The target is the DUF6916 domain-containing protein from Skermanella stibiiresistens, or possibly one domain of it.

Target sequence: MGVMMICEVVEIDYFQKQIGNIFMAQIGMEQVELRLIRIKEEVRGPRSTRTPFTLTFANPRDDERLERGRYDLVSEEGRKFQEVNLAPQAVRGQIQTYVAFFR

Starting nanobody, numbered sequentially along the chain: QVQLVESGGGLVQAGGSLRLSCAASRRIISGYNMAWFRQAPGKEREFVAKIGPFTGTTTYGDSVKGRFTISRDNAEYLVYLQMDSLKPEDTAVYYCAAQSVFFDTITTETVAYWGQGTQVTVSS

Co-folded model of the target and the binder:
């Protein structure tokens, strides 16, 4: 069985087109606005079928804080992403950011 | 906490028009679906209209299609319901509602925030 070259840009390409755009994170019946501000490609492991990447989101209103956890997200175009791990970053003196890692 | 306040209700003759407004107390509502429901005496709340936050996509209940128009102010915190060709059966308390964009179907159980309601009475 040969190794298929997986185009790492299928999912990352979508997010690359969304830089600067809004995603919503579901909080029960409510939601929190997150702006995608950065994408970083990570080092691809020898067993990886695609290049991992990290998304950085900011709450542009800086009016609600998310705890570390898994969240469903939806883009402005209505595309849904289930169980995205969001980890809070930059806590002191800056707009709160969150990172999501995709393998 | 989010508060939604409706205004513009009143008494109008059949065939007439009325415009309802809904003001939101918090800016965070700008990313929600906004909707109108109505409730006639002795009946369940009924979906009237919904408008999305980004593309402005609208959805209407079958009984009001072609007669009612939902719109959303450029300021993001005002929602309107233009009601034309009113009928006596449109008589109800009208409620402004906000729903998370995570829900495809608008029902009373998926509404995150409700207004207090405004009375619309259509005389024959």
């Amino acid at each position: 069985m040969g190794v298929m070259m997986i185009c790492e840009v299928v999912e990352i390409d979508y997010f690359q087109k969304q830089i600067g755009n809004i995603f919503m994170a579901q909080i029960g019946m409510e939601q929190v606005e997150l702006r995608l501000i950065r994408i970083k490609e990570e080092v691809r492991g020898p067993r990886s079928t695609r290049t991992p990447f990290t998304l950085t989101f900011a709450n542009p209103r800086d009016d609600e804080r998310l705890e570390r956890g898994r969240y469903d997200l939806v883009s402005e175009e209505g595309r849904k992403f289930q169980e995205v791990n969001l980890a809070p970053q930059a806590v002191r003196g800056q707009i709160q950011t969150y990172v999501a890692f995709f393998r | 906490q989010v508060q939604l306040v409706e205004s513009g209700g009143g008494l109008v003759q059949a065939g007439g028009s009325l415009r309802l407004s809904c003001a939101a107390s918090r800016r965070i509502i700008s990313g929600y679906n906004m909707a109108w429901f109505r409730q006639a005496p002795g009946k369940e709340r009924e979906f009237v209209a919904k408008i999305g936050p980004f593309t402005g996509t609208t959805t209407y209940g079958d009984s009001v299609k072609g007669r009612f128009t939902i719109s959303r102010d450029n300021a993001e915190y005002l929602v309107y319901l233009q009601m034309d060709s009113l009928k006596p059966e449109d008589t109800a308390v009208y409620y402004c509602a906000a729903q998370s964009v995570f829900f495809d179907t608008i029902t009373t159980e998926t509404v995150a925030y409700w207004g207090q309601g405004t009375q619309v009475t259509v005389s024959s």

All structures and binding changes here are computer predictions for each variant, not measurements.

## Variant 1: position 113

The first mutation is Y to H at position 113, in CDR3, where the tyrosine lies against target E30 and hydrogen bonds to it. The modelled interaction is essentially unchanged. Histidine keeps both contacts, suggesting that a smaller polar ring can do the same job. The starting design stays in place.

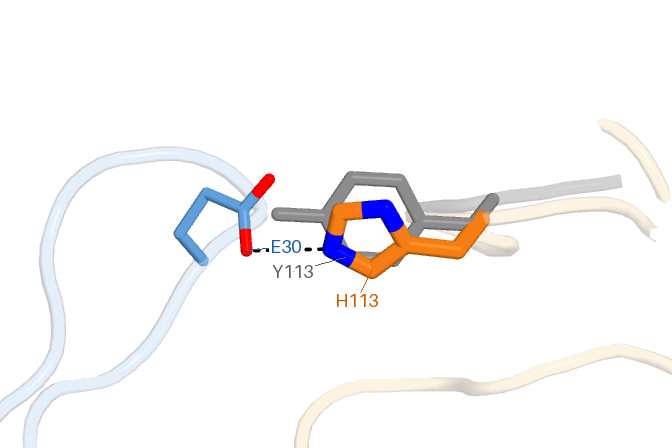
Y to H at position 113 beside target E30, with the old side chain gray, the new one orange and target residues blue. These views use one predicted model apiece and draw its polar contacts as dashes; some don't hold up in repeat predictions, and the text doesn't count them.

## Variant 2: position 32

In CDR1, Y32 rests against target E30 and Q31 and hydrogen bonds to the Q31 backbone. With Y to T at position 32, the modelled interaction gets much weaker, and the nanobody can no longer be placed reliably. Threonine keeps a hydroxyl group but probably lacks the reach and broad surface of the ring.

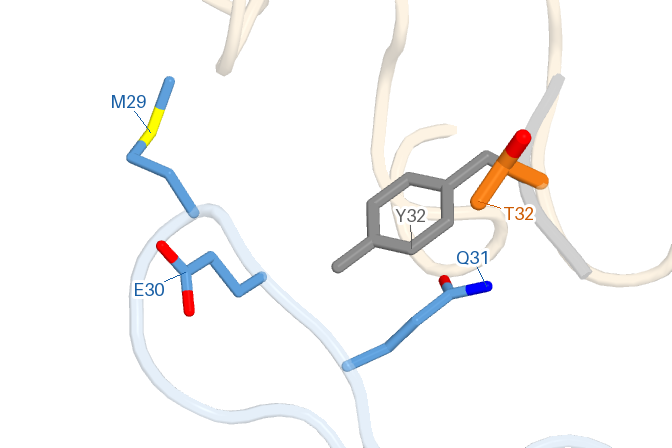
Y to T at position 32, laid onto the earlier design's pose, with target M29, E30 and Q31.

## Variant 3: position 99

Next comes Q to A at position 99, a CDR3 residue with no consistent target contact. The modelled interaction gets stronger, making this the best design so far. Alanine does not reach the target either, but binder R27 gains a salt bridge to target E64. The effect is probably indirect, with a smaller side chain letting the loops settle differently.

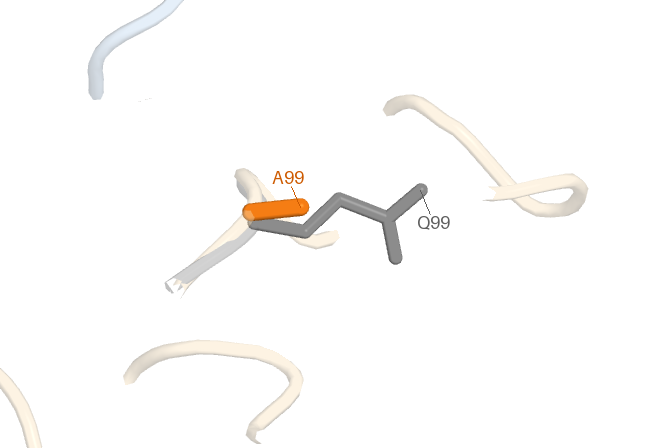
Q to A at position 99, with no target residue close enough to draw.

## Variant 4: positions 100, 102 and 103

This variant combines S to Y at position 100, F to T at position 102 and F to Y at position 103, all in CDR3. S100 hydrogen bonds to target Q31, F102 covers target M24, A25, Q26, D72, L73 and V74, and F103 leans on target M29.

The result is a much weaker modelled interaction, with no dependable binding geometry. Crowding at 100 or lost hydrophobic surface at 102 could contribute, but the effects cannot be separated here.

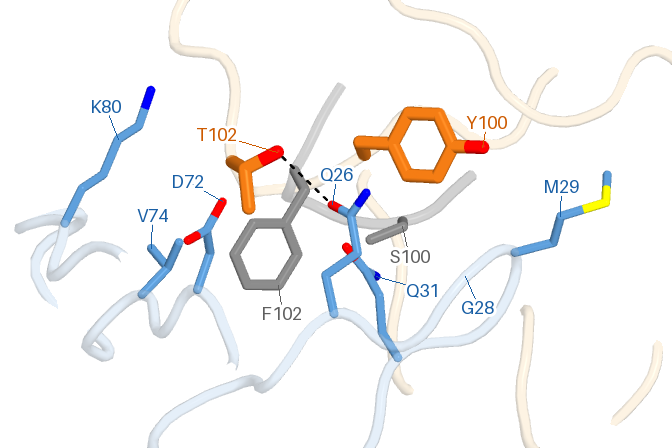
S to Y at position 100 and F to T at position 102, with target Q26, G28, M29, Q31, D72, V74 and K80.

## Variant 5: position 101

Binder V101 touches target M24, and its backbone hydrogen bonds to target Q31. Changing V to L at position 101 leaves the modelled interaction about the same, so valine stays.

Leucine keeps these contacts and reaches target V74. Hydrogen bonds form elsewhere, including one from the binder's F102 backbone to target K80, but F102 leaves target M24 and A25, and binder R27 loses its salt bridge. Gains and losses may cancel.

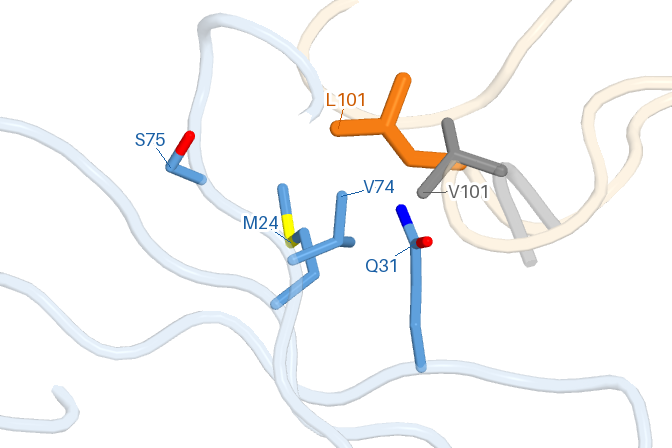
V to L at position 101, with target M24, Q31, V74 and S75.

## Variant 6: position 32

Here the mutation is Y to L at position 32, replacing the ring that lies along target Q31 and hydrogen bonds to its backbone. The modelled interaction weakens sharply, and the binder's placement becomes uncertain. Since neither threonine nor leucine substitutes, the site seems to need tyrosine's combination of a flat ring and a far-reaching hydroxyl.

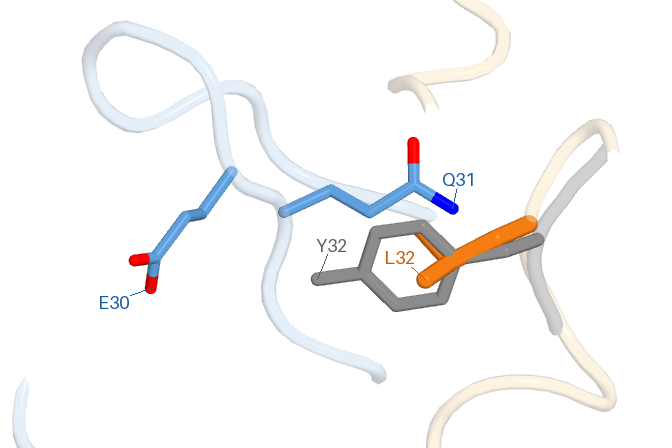
Y to L at position 32, with target E30 and Q31.

## Variant 7: position 102

F to T at position 102 now appears alone, replacing the ring that spans target M24 to Q26 and D72 to V74. The modelled interaction gets weaker. Threonine hydrogen bonds to target Q26 and touches Q26 and V74, but gives up the rest of the patch. A new polar bond apparently does not repay the loss of so much buried surface.

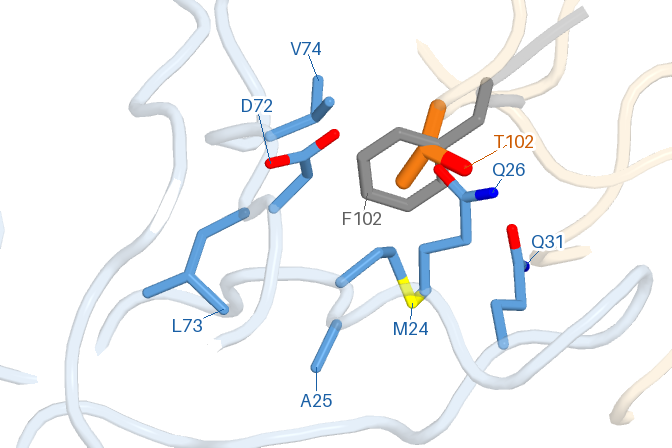
F to T at position 102, with target M24, A25, Q26, Q31, D72, L73 and V74.

## Variant 8: positions 27, 102 and 104

The mutations are R to D at position 27, F to V at position 102 and D to N at position 104. Binder R27 touches target R61 and pairs with E64, F102 covers the patch around target V74, and D104 forms a salt bridge with target K80.

A much weaker modelled interaction follows, without a trustworthy docked structure. Removing both charge pairings while shrinking a large hydrophobic residue is a plausible cause, though no single mutation can be blamed.

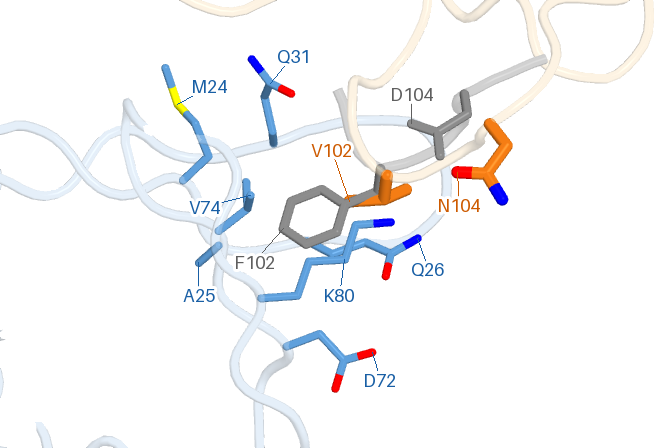
F to V at position 102 and D to N at position 104, laid onto the earlier design's pose, with target M24, A25, Q26, Q31, D72, V74 and K80.

## Variant 9: position 102

With F to M at position 102, a flexible chain replaces the ring lying across the target's M24 and V74 strands. The modelled interaction holds steady, and phenylalanine is retained.

Methionine contacts target Q26, D72, L73, V74 and K80, and its backbone hydrogen bonds to K80. Taken with the threonine result, this suggests that size and hydrophobicity matter more here than aromaticity.

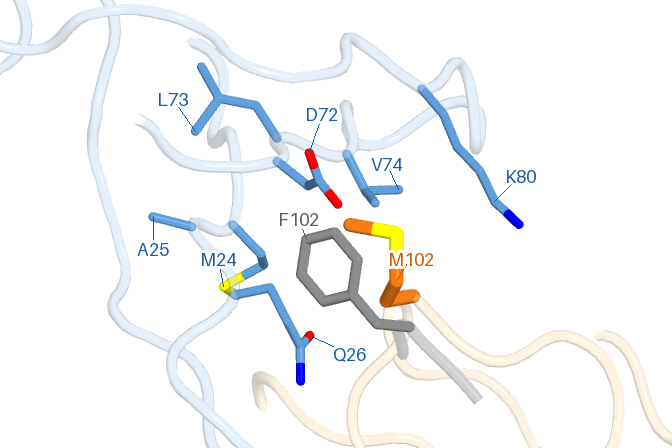
F to M at position 102, with target M24, A25, Q26, D72, L73, V74 and K80.

## Variant 10: position 52

In CDR2, G52 has no lasting contact with the target. G to T at position 52 strengthens the modelled interaction and joins A99 in the best design so far. Threonine also stays clear of the target, so contacts do not explain the gain. Replacing a flexible glycine may steady the loop that carries binder F54.

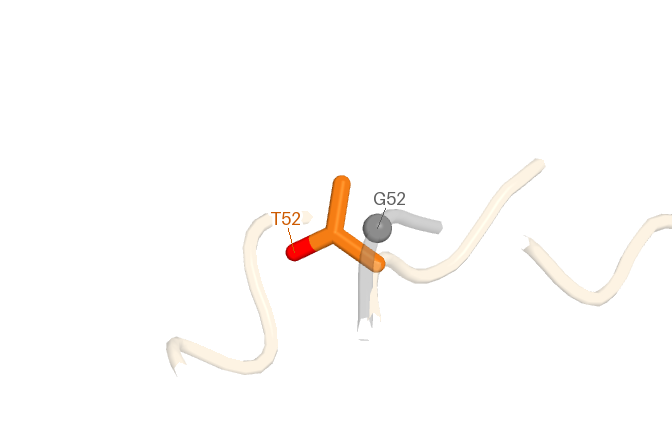
G to T at position 52, with no target residue near enough to show.

## Variant 11: positions 27, 101 and 103

This variant has R to I at position 27, V to F at position 101 and F to Y at position 103. The original residues pair with target E64, touch target M24 while bonding to Q31, and rest on target M29, respectively.

The modelled interaction becomes far weaker, and no clear binding mode emerges. A ring may be too bulky at 101, but the lost charge or added hydroxyl could also be responsible.

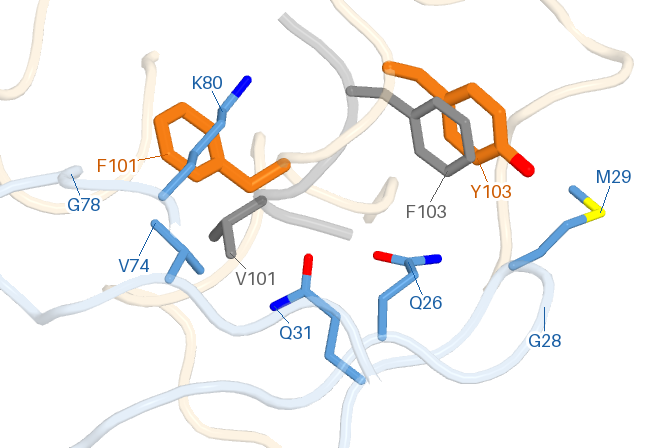
V to F at position 101 and F to Y at position 103, with target Q26, G28, M29, Q31, V74, G78 and K80.

## Variant 12: position 111

V to P at position 111 alters a CDR3 residue that only grazes target M29. There is no appreciable change in the modelled interaction, and the variant is set aside. Proline makes the same glancing contact, so this edge position appears to tolerate a more constrained backbone.

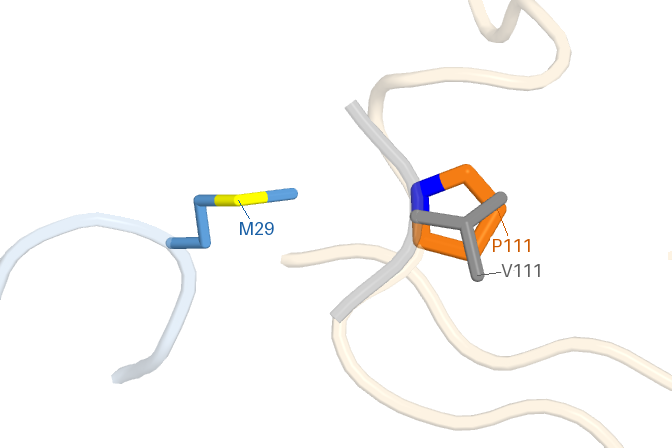
V to P at position 111, with target M29.

## Variant 13: position 55

T to K at position 55 puts a positive charge on a CDR2 residue that makes no regular target contact. The modelled interaction stays level, so threonine remains. Lysine just brushes target E77, and binder R27 gains a salt bridge to target D63. Such exposed charges may add little because water competes for them.

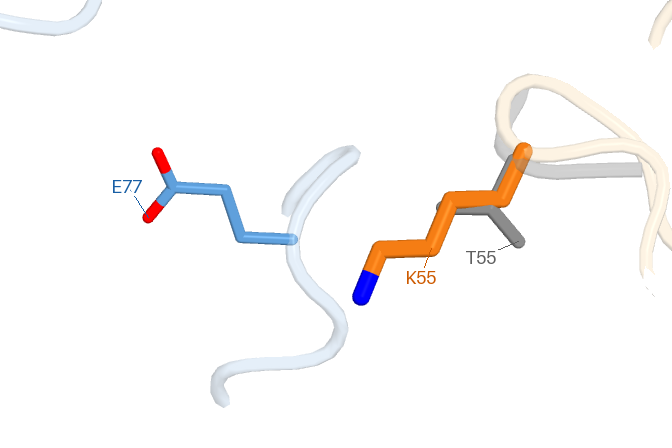
T to K at position 55, with target E77.

## Variant 14: position 109

Binder E109, in CDR3, makes only marginal contact with target M29. After E to D at position 109, the modelled interaction is much as before, and the mutation is not kept. Aspartate preserves both the charge and the faint contact, so side-chain length seems unimportant here.

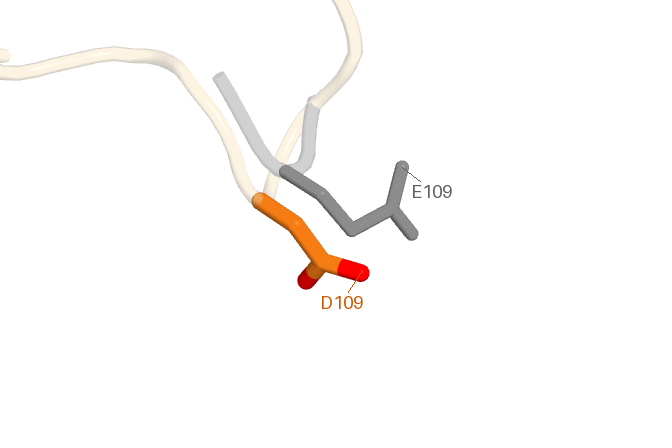
E to D at position 109, with no target residue within drawing range.

## Variant 15: position 54

F to Y at position 54 adds a hydroxyl to the CDR2 ring that sits against target I22, M24 and E76. This weakens the modelled interaction. Tyrosine touches the same residues, so the contacts offer no direct explanation. Its hydroxyl may be costly to bury in a largely hydrophobic patch without a hydrogen-bond partner.

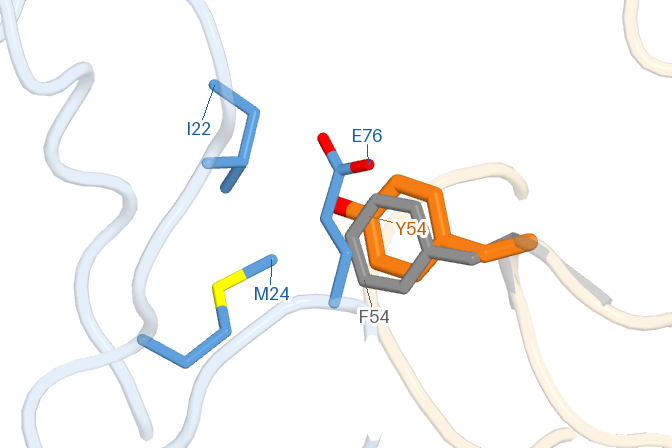
F to Y at position 54, with target I22, M24 and E76.

## Variant 16: positions 100, 101 and 111

Here S to A at position 100 comes with V to I at position 101 and V to P at position 111. S100 hydrogen bonds to target Q31, V101 touches target M24 and bonds to Q31 through its backbone, and V111 skims target M29. Together they give a stronger modelled interaction and become part of the best design so far.

A100 rests against Q31, I101 keeps valine's contacts and adds target V74, and P111 sits clear of the target. Binder F102 trades target M24 and A25 for K80, while F103 reaches target Q26. A snugger CDR3 fit is plausible, but no one mutation earns the credit, and proline alone made little difference.

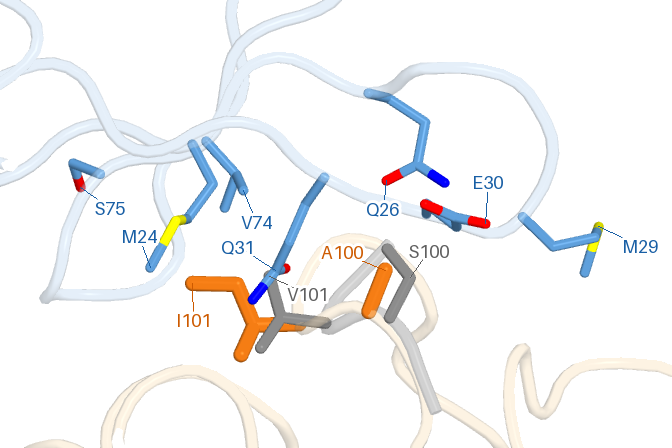
S to A at position 100 and V to I at position 101, with target M24, Q26, M29, E30, Q31, V74 and S75.

## Variant 17: positions 31, 54 and 113

G to N at position 31 is combined with F to D at position 54 and Y to H at position 113. The binder's G31 backbone hydrogen bonds to target Q31, F54 covers target I22, M24 and E76, and Y113 bonds to target E30.

The modelled interaction gets much weaker, leaving the binder's position unresolved. Histidine was tolerated earlier, so suspicion falls on the other mutations. Aspartate would put a negative charge beside hydrophobic residues and target E76, while asparagine might disturb the backbone at 31.

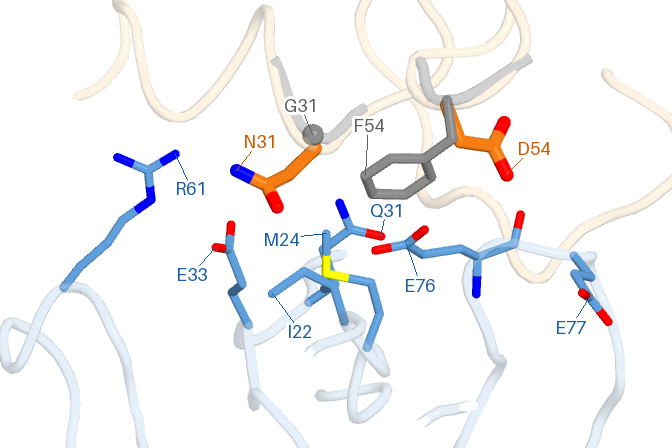
G to N at position 31 and F to D at position 54, laid onto the earlier design's pose, with target I22, M24, Q31, E33, R61, E76 and E77.

## Variant 18: position 30

In CDR1, S30 hydrogen bonds to target R61. S to D at position 30 makes the modelled interaction far weaker. Aspartate does form a salt bridge with R61, while binder F103 loses contact with target Q26. These changes hardly explain so large a drop, though the charge may be costly to shield from water or unwelcome near target D63 and E64.

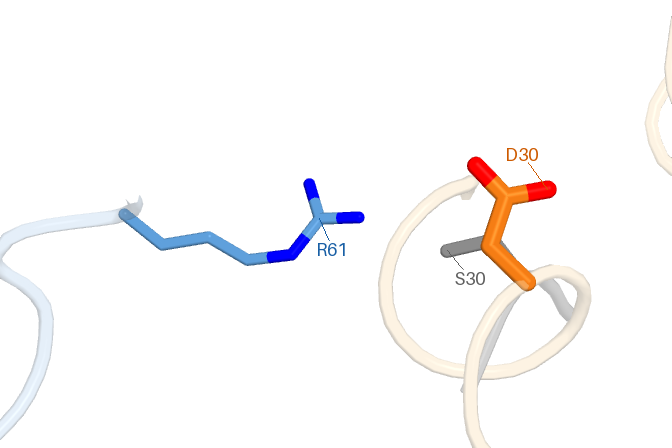
S to D at position 30, with target R61.

## What the predictions favor

The best design overall is variant 16, carrying T52, A99, A100, I101 and P111. Its modelled interaction is much stronger than the starting design's, and its interface is predicted with confidence.

Final sequence: QVQLVESGGGLVQAGGSLRLSCAASRRIISGYNMAWFRQAPGKEREFVAKITPFTGTTTYGDSVKGRFTISRDNAEYLVYLQMDSLKPEDTAVYYCAAAAIFFDTITTETPAYWGQGTQVTVSS

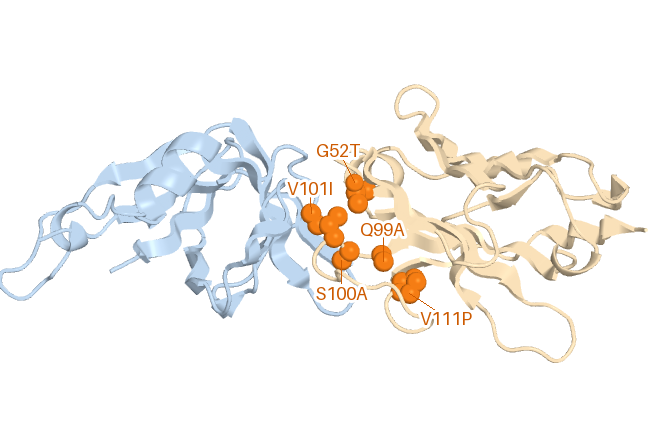
The final complex, with the target pale blue, the binder pale orange and side chains that differ from the start as orange spheres.

The predictions favor hydrophobic coverage of the target strands around I22, M24 and V74. On the binder, that means phenylalanine at 54, a medium aliphatic residue at 101, and a large nonpolar residue such as phenylalanine or methionine at 102. Away from the target surface, alanine at 99 and threonine at 52 help, probably by shaping the loops.

Target Q31 is held by the binder's Y32 and the backbones of 31 and 101, with a small residue alongside at 100. A polar ring at 113 suits target E30. Binder F103 against target M29 and D104 paired with target K80 persist, although neither was tested alone.

The predictions disfavor replacing Y32 with a smaller residue, putting a small polar one at 102, adding a hydroxyl at 54, or placing a negative charge at 30, even though it can form a salt bridge there.